Scientist: The target is Alpha/beta hydrolase fold-1 from Aspergillus: MPQTNQPNPPALLLIPGSWHTPQSLKYLQSHLESQGYPTETISHPSNGSVPPTETLSDDTTYLRTTLTRLIEEEHKSVVLISHSYGGLVMSNASAGFGKPDREARGLDGGIILLVYMAAMVVGEGQSLFGSFGEWRPEWMGVEGDYCRALSPLTTFYHDLTPQMQEEAVAQLTHSSLGAYTEVVGYEPWRAMRCAYILCEEDRAMPVAVQEMLVGMMRAGAVFPVLTGRLPASHSPFYSMPGRTAGVIGGFIAEVLGERV

The starting minibinder is: DDDDEDDDERRRRNGANSDDYEDLFKEALKLYRRTLKIRAANKKKKDDDDDDDDVDDDLKLFRELFKLAFKRAFLIVDAEMEEDDRR

Co-folded model of the target and the binder:
């Protein structure tokens, strides 16, 4: 019953946001695997480190190590799916791994699609905090170099069942300030296909903000930026993982139906 | 009644604030597109590494306009959430 009949389906790499571990993505991962996709998740060194000295650069390097294995060593076509902060890591780490450019160089494998799921996007040379200026969302707590989610039930998880809310909150950790103060060095929409999943009831990143980010991506994009919408909080991977997997599957089907 | 939420909501919904951030964002996008064109043209030239002063000035203005639009988009929704929660 998998939705793909591809003999070599792309490998999907799921990238969490701030304060979340790979465990948070297991339900989405399971639904994607039931569609026939091999999946992996990744953690961020900047989540949970003590002292909190690991940064966006450390997260980027860690993700690039996984991409090197999947693409340069295993020659796979890969789809990356990021949530929230994970969009900055994904954008930064993707440099040089796009399949269109790799094919032009005669190389096998590469990224065929980047999916931003209620994810943060900033322009090259900007950091997340630089884009906020001196203002901070009320849900982001900063004490020294430690950053924490302050109201996750009402901000991230308001459309989850009480049981899922308890599970989601229990796995949260802190993050390092350096994840948000370092600049992003790459804008992948200028070289590879991107998609955005807009979460219409998102209280952390309002949908108006997500639409602004899609607009910026489209202004620089060399391929059409695909979009899908879910009536979800910031956390569709918890509240509606089956529908989320369906949207992702639809993006992949569209990309595979196009000439490369 | 000095706390007339209908007047405050009408002002927000009629787009005085919404038009402000949308217009700022449209201007930010014009600058962003201009920087991409300049960077593409400069890549064809031999000696211009990544030290393009014109692109740097346009990027700074883009970032300032984006930051203002970004913050305003968050603040409009924060005001709407606070109002729904009975502040």
């Amino acid at each position: 019953m998998p939705q793909t009949n591809q003999p070599n389906p792309p490998a999907l790499l799921l990238i969490p946001g701030s304060w979340h571990t790979p465990q948070s993505l297991k339900y989405l991962q399971s639904h994607l695997e039931s569609q026939g996709y091999p999946t992996e998740t990744i953690s961020h060194p900047s989540n949970g480190s003590v002292p909190p000295t690991e940064t966006l650069s450390d997260d980027t390097t860690y993700l690039r190590t996984t991409l090197t294995r999947l693409i340069e060593e295993e020659h796979k076509s890969v789809v990356l799916i990021s949530h929230s902060y994970g969009g900055l890591v994904m954008s930064n780490a993707s440099a040089g791994f796009g399949k269109p450019d790799r094919e032009a160089r005669g190389l096998d494998g590469g990224i065929i699609l980047l999916v931003y799921m209620a994810a943060m996007v900033v322009g090259e040379g900007q950091s997340l905090f630089g884009s906020f200026g001196e203002w901070r969302p009320e849900w982001m707590g900063v004490e020294g170099d430690y950053c924490r989610a302050l109201s996750p039930l009402t901000t991230f998880y308001h459309d989850l069942t009480p049981q899922m809310q308890e599970e989601a909150v229990a796995q949260l950790t802190h993050s390092s300030l350096g994840a948000y103060t370092e600049v992003v060095g790459y804008e992948p929409w200028r070289a590879m296909r991107c998609a955005y999943i807009l979460c219409e009831e998102d209280r952390a990143m309002p949908v108006a903000v997500q639409e602004m980010l899609v607009g910026m991506m489209r202004a620089g994009a060399v391929f059409p930026v695909l979009t899908g919408r879910l009536p979800a909080s910031h956390s569709p991977f918890y509240s509606m993982p089956g529908r989320t997997a369906g949207v992702i599957g639809g993006f992949i089907a569209e990309v595979l139906g196009e000439r490369v | 009644d000095d706390d007339d939420e209908d007047d405050d909501e009408r002002r927000r919904r009629n787009g005085a604030n919404s038009d402000d951030y949308e217009d700022l964002f449209k201007e930010a996008l014009k600058l962003y597109r201009r920087t991409l064109k300049i960077r593409a043209a400069n890549k064809k030239k031999k000696d211009d590494d990544d030290d393009d002063d014109d692109v740097d000035d346009d990027l700074k203005l883009f970032r300032e306009l984006f930051k203002l639009a970004f913050k305003r988009a968050f603040l409009i929704v924060d005001a709407e959430m606070e109002e729904d929660d009975r502040r």

All structures and changes in binding here come from computation, not measurement.

Would the F62H+R63A+K67R+F74M variant bind better or worse than the starting design?

Colleague: Better, by prediction, so these helix 3 substitutions carry forward. Binder Ala63 gives up arginine's hydrogen bond to the target's Glu124 backbone, which binder Arg39 takes over. Binder Arg67 reaches target Phe132 and Trp135, whose rings may suit its flat, charged end. Binder Met74 keeps only target Pro206 from phenylalanine's broader contacts, while position 62 stays peripheral. No single substitution can take the credit.

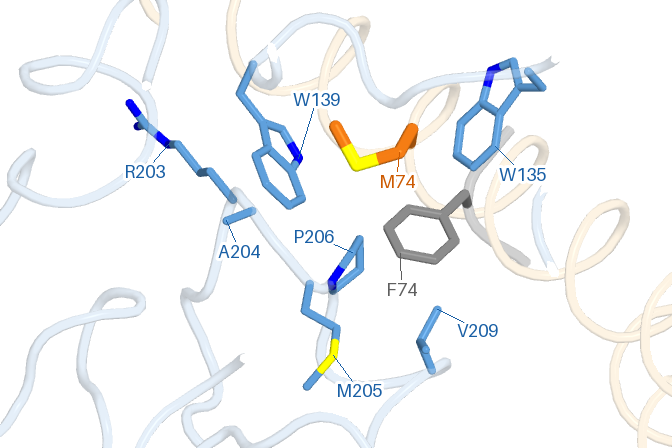
F74M near target Trp135, Pro206 and Val209, with the old side chain gray, the new one orange and target residues blue. Dashes in these pictures mark polar contacts in a single prediction; a bond that most other predictions lack is treated as absent in the text.

Scientist: Would you expect L36V+K45N to destabilise the complex?

Colleague: No, predicted stability stays about the same, and neither is kept. In binder helix 2, the shorter Val36 rests against target Gly220 instead of Arg190, perhaps an even trade. Binder loop position 45 makes no lasting contact either way.

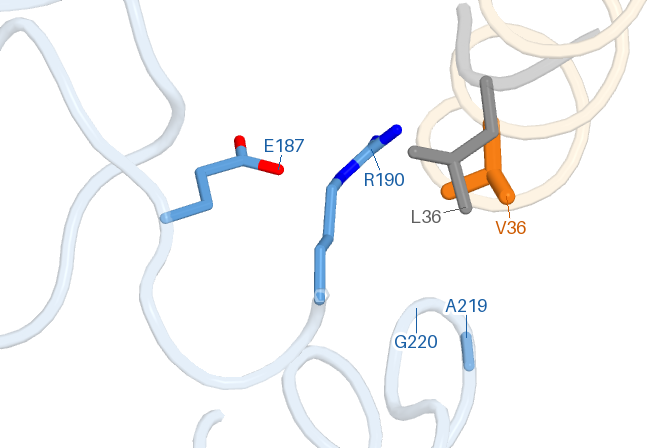
L36V near target Arg190 and Gly220.

Scientist: Is L29E+R33P+F66Y+K71R a stronger binder than the best design so far?

Colleague: No, it is predicted to be far weaker. Binder Glu29 and Pro33 lose helix 2 packing against target Ala219, and proline may distort that helix. Binder Tyr66 brings a hydroxyl to a nonpolar patch, keeping target Met212 but exchanging Val209 and Leu213 for Met216. Binder Arg71 still meets target Trp135. Several substitutions could share the blame.

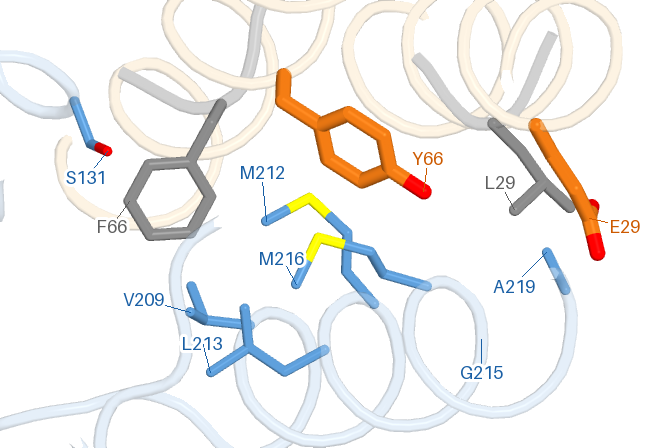
F66Y and L29E near target Val209, Met212, Met216 and Ala219.

Scientist: Would L59A+F66R compromise the binder's hold?

Colleague: Yes, severely in the prediction, which finds no reliable bound arrangement. In the best design so far, binder Leu59 lies against target Gln126, and binder Phe66 against target Val209, Met212 and Leu213. Placing a charge among those hydrophobic side chains is probably costly, though shortening Leu59 may contribute.

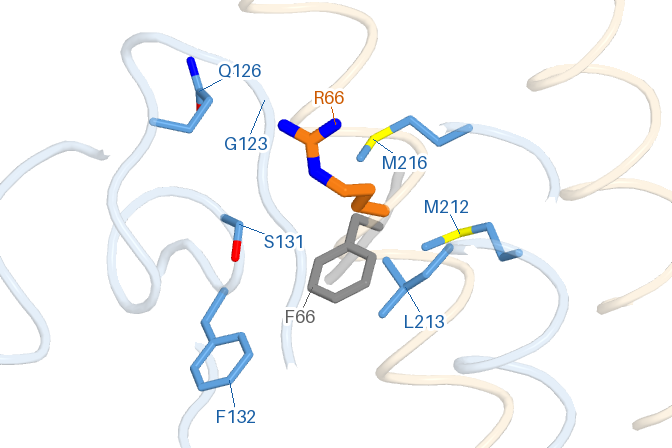
F66R near target Phe132, Met212 and Leu213.

Scientist: Would Y32W+K71R bind better or worse than the best design so far?

Colleague: Neither; computed binding is about equal, so the pair is dropped. Binder Tyr32, in helix 2, hydrogen-bonds to target Glu187 and Trp189. Tryptophan loses those bonds but makes one to the target's Met216 backbone and touches Gly123, which may compensate. Binder Arg71 preserves lysine's charge and its contact with target Trp135.

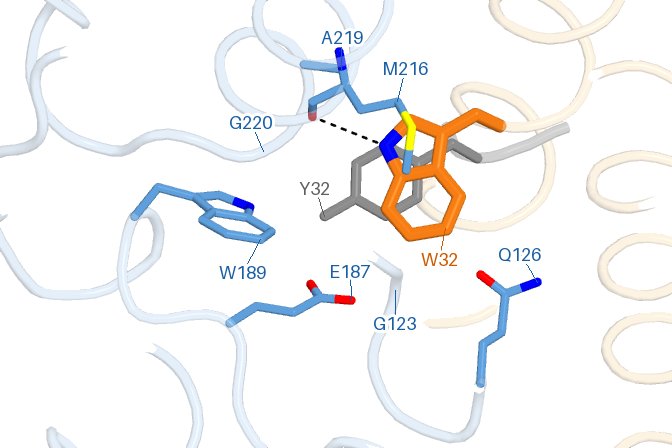
Y32W near target Glu187, Trp189 and Met216.

Scientist: Would you expect H62R+A63V+F66D+K71R to destabilise the complex?

Colleague: Yes, it is likely destabilised greatly. The binder's placement is too uncertain to assign new contacts. Among these helix 3 substitutions, I suspect F66D, which swaps a ring facing target Val209, Met212 and Leu213 for a short, charged group that prefers water. Its effect isn't isolated, however.

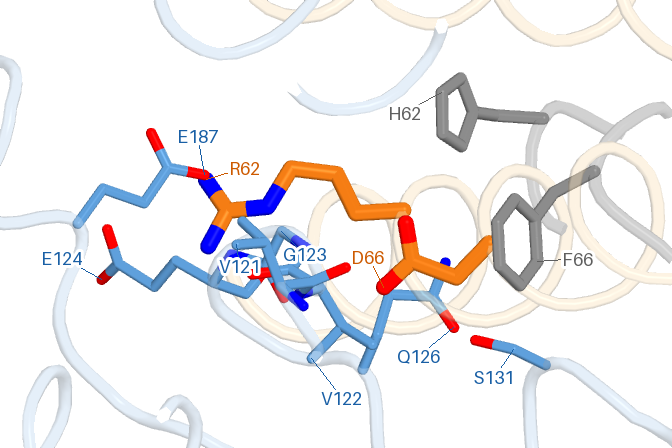
F66D and H62R, laid onto the earlier design's pose, near target Glu124, Gln126 and Ser131.

Scientist: Is D8E+Y21F a stronger binder than the best design so far?

Colleague: Yes, it is predicted to be stronger, and both substitutions carry forward. Binder Phe21, in helix 2, touches target Ala208 just as tyrosine does, while position 8 in helix 1 has no persistent partner. Binder Met74 gains contact with target Trp135. Removing a hydroxyl may suit alanine's nonpolar surface, but the contacts don't settle the cause.

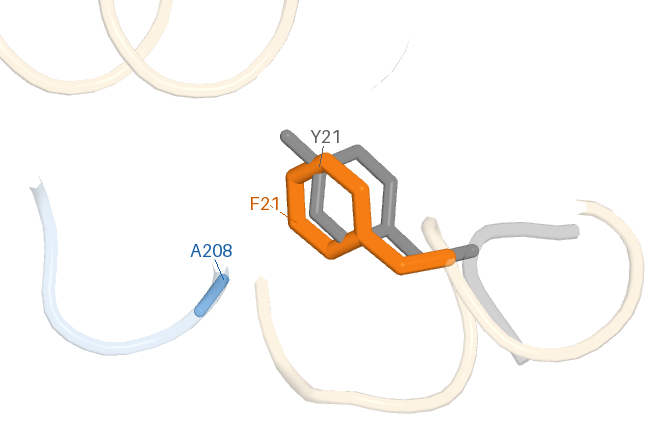
Y21F beside target Ala208.

Scientist: Would F25E+M81W loosen the binder's hold?

Colleague: Unlikely; the modelled hold is about the same, and neither is adopted. In binder helix 2, Glu25 keeps target Met212 but loses Ala208 and Glu211. Near the end of helix 3, binder Trp81 keeps target Arg203 and adds His158. Binder Phe21 also spreads onto target Val209 and Met212, so gains may offset losses.

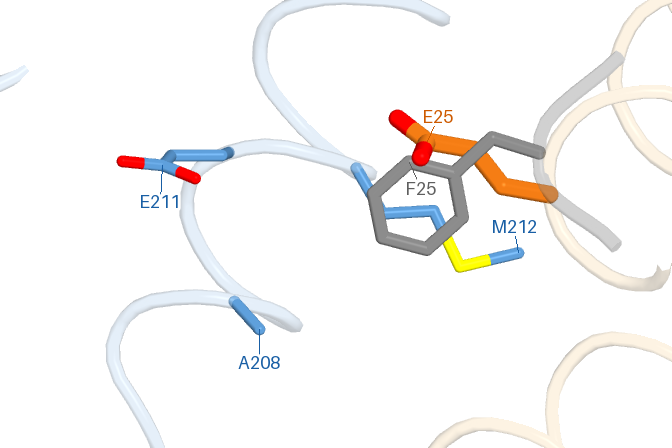
F25E near target Ala208, Glu211 and Met212.

Scientist: Would F70M+M81W bind better or worse than the best design so far?

Colleague: Far worse, according to the prediction, with no dependable binding geometry. Binder Phe70, in helix 3, normally nestles among target Phe132, Trp135, Met205, Pro206 and Val209. Flexible methionine may fill that space less well than a flat ring, although binder Trp81 could also contribute.

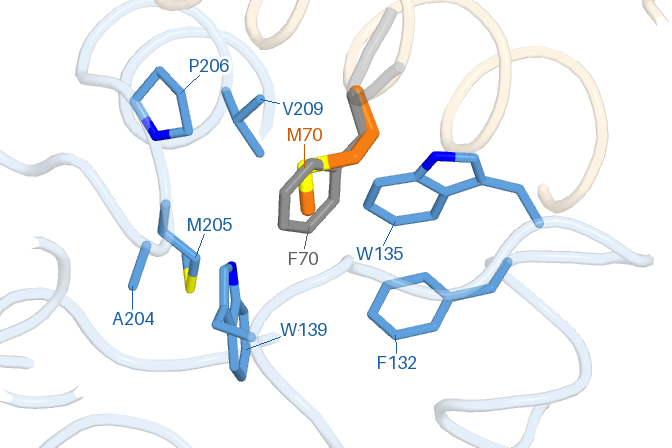
F70M near target Phe132, Trp135, Met205 and Pro206.

Scientist: Would you expect L36P+L59A+R67Y+A73M to destabilise the complex?

Colleague: Yes, a large loss of stability is expected, and the new contacts are uncertain. Proline may disrupt binder helix 2 beside target Arg190. Helix 3 loses Arg67, which hydrogen-bonds to the target's Ser131 backbone, and the leucine against target Gln126. Binder Met73 may also crowd target Pro206, where alanine fits. These effects can't be separated.

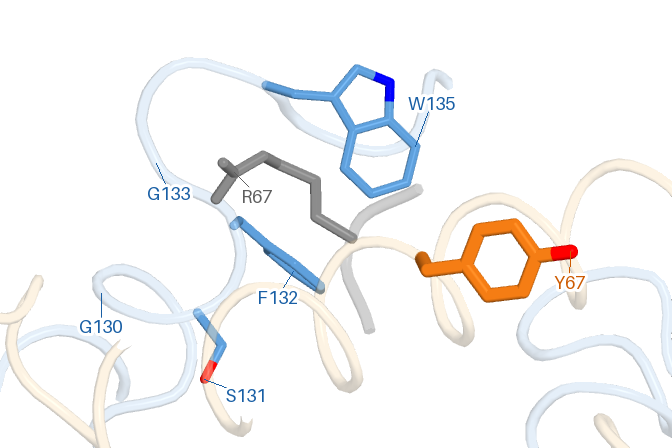
R67Y, laid onto the earlier design's pose, near target Ser131, Phe132 and Trp135.

Scientist: Is M81W+E83L a stronger binder than the best design so far?

Colleague: No, its predicted binding is much weaker. Binder Trp81 keeps target Arg203 and adds Asp202, while binder position 83 stays off the interface, so local contacts don't explain it. Farther away, binder Arg39 loses its packing and backbone hydrogen bond with target Glu124, and binder Leu59 its packing with target Gln126. The binder may have shifted.

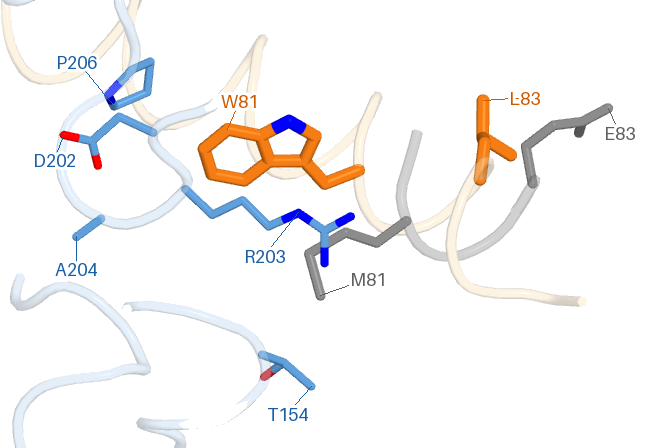
M81W+E83L with target Asp202 and Arg203.

Scientist: Would L36M+L59S+R67M+F70V compromise the hold on the target?

Colleague: Yes, the predicted hold weakens sharply, and no convincing bound structure emerges. Binder Val70 is probably too small to span the patch around target Phe132 and Pro206, and binder Met67 lacks arginine's hydrogen-bonding end. Replacing the leucines facing target Arg190 and Gln126 may add to the cost.

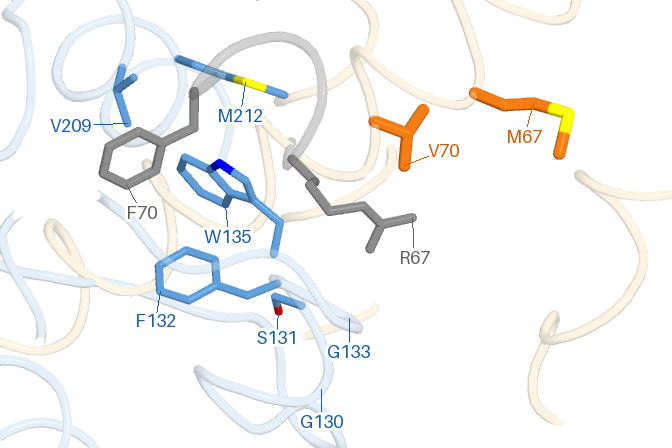
F70V and R67M, laid onto the earlier design's pose, near target Ser131, Phe132 and Trp135.

Scientist: Would E82K+E83L bind better or worse than the best design so far?

Colleague: Neither; predicted binding is much the same, and the pair isn't kept. These positions late in binder helix 3 form no lasting target contacts before or after, which may explain why even a charge reversal is tolerated here.

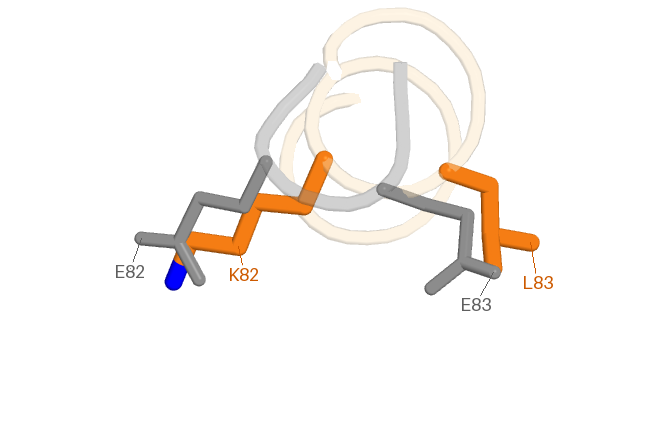
E82K+E83L, with no target residue close enough to draw.

Scientist: Would you expect M81W+E82K to destabilise the complex?

Colleague: Yes, it is predicted to be far less stable. Binder Trp81 still meets target Arg203, and binder Lys82 gains a salt bridge to target Glu138. However, binder Phe21 leaves target Ala208, and binder Arg39 again loses its packing and backbone hydrogen bond with target Glu124. Since E82K+E83L is tolerated, the bulky tryptophan is suspect, but the neutral F25E+M81W design suggests that any cost depends on context.

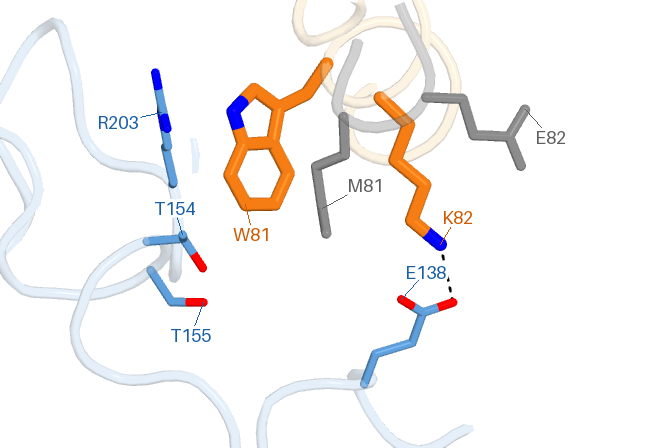
M81W+E82K near target Glu138 and Arg203, with the old binder laid onto the new pose.

Scientist: Is F25K+L59E a stronger binder than the best design so far?

Colleague: No, it is modelled as weaker. Binder Lys25 keeps only target Met212, losing Ala208 and Glu211. Binder Glu59 retains its backbone hydrogen bond to target Gln126 but loses leucine's packing. Reduced nonpolar contact is a plausible cause, though position 25 tolerates glutamate alongside M81W, so losing that ring needn't be decisive.

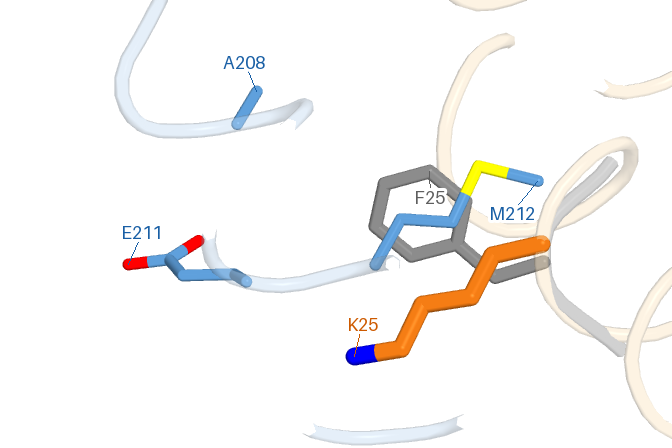
F25K near target Ala208, Glu211 and Met212.

Scientist: Which design is best overall?

Colleague: The one carrying D8E+Y21F+F62H+R63A+K67R+F74M, which has a confidently modelled interface and is predicted to bind better than the start: DDDDEDDEERRRRNGANSDDFEDLFKEALKLYRRTLKIRAANKKKKDDDDDDDDVDDDLKLHAELFRLAFKRAMLIVDAEMEEDDRR

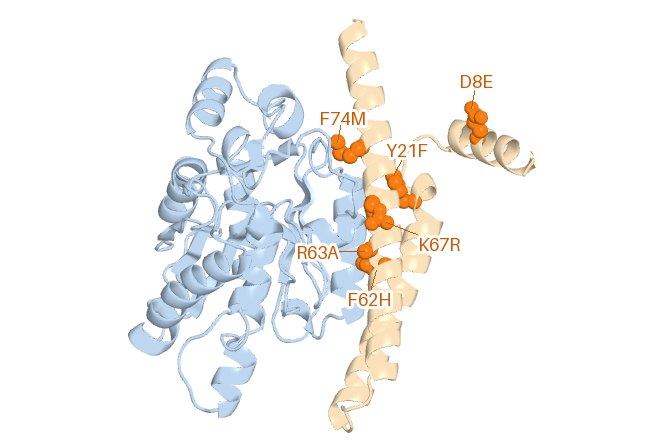
The final complex, with the target pale blue, the binder pale orange and side chains that differ from the start as orange spheres.

Scientist: What does this target want from a binder?

Colleague: The predictions favor phenylalanines at binder positions 66 and 70, covering the hydrophobic surface around target Phe132, Trp135, Val209 and Met212. Every design replacing either fares far worse, though always with other substitutions present. Around that core, they favor nonpolar binder Phe21, Leu59 and Met74, and small Ala63 and Ala73.

The favored polar contacts join binder Arg39 to target Glu124, binder Arg67 to the target's Ser131 backbone, and binder Tyr32 to target Glu187 and Trp189. Tryptophan appears acceptable at binder position 32, as does valine at 36.

The predictions argue against charged or smaller side chains in the core, proline within helix 2 and, in most combinations, tryptophan in place of binder Met81. A new contact at the rim, even a salt bridge, need not make up for those lost elsewhere.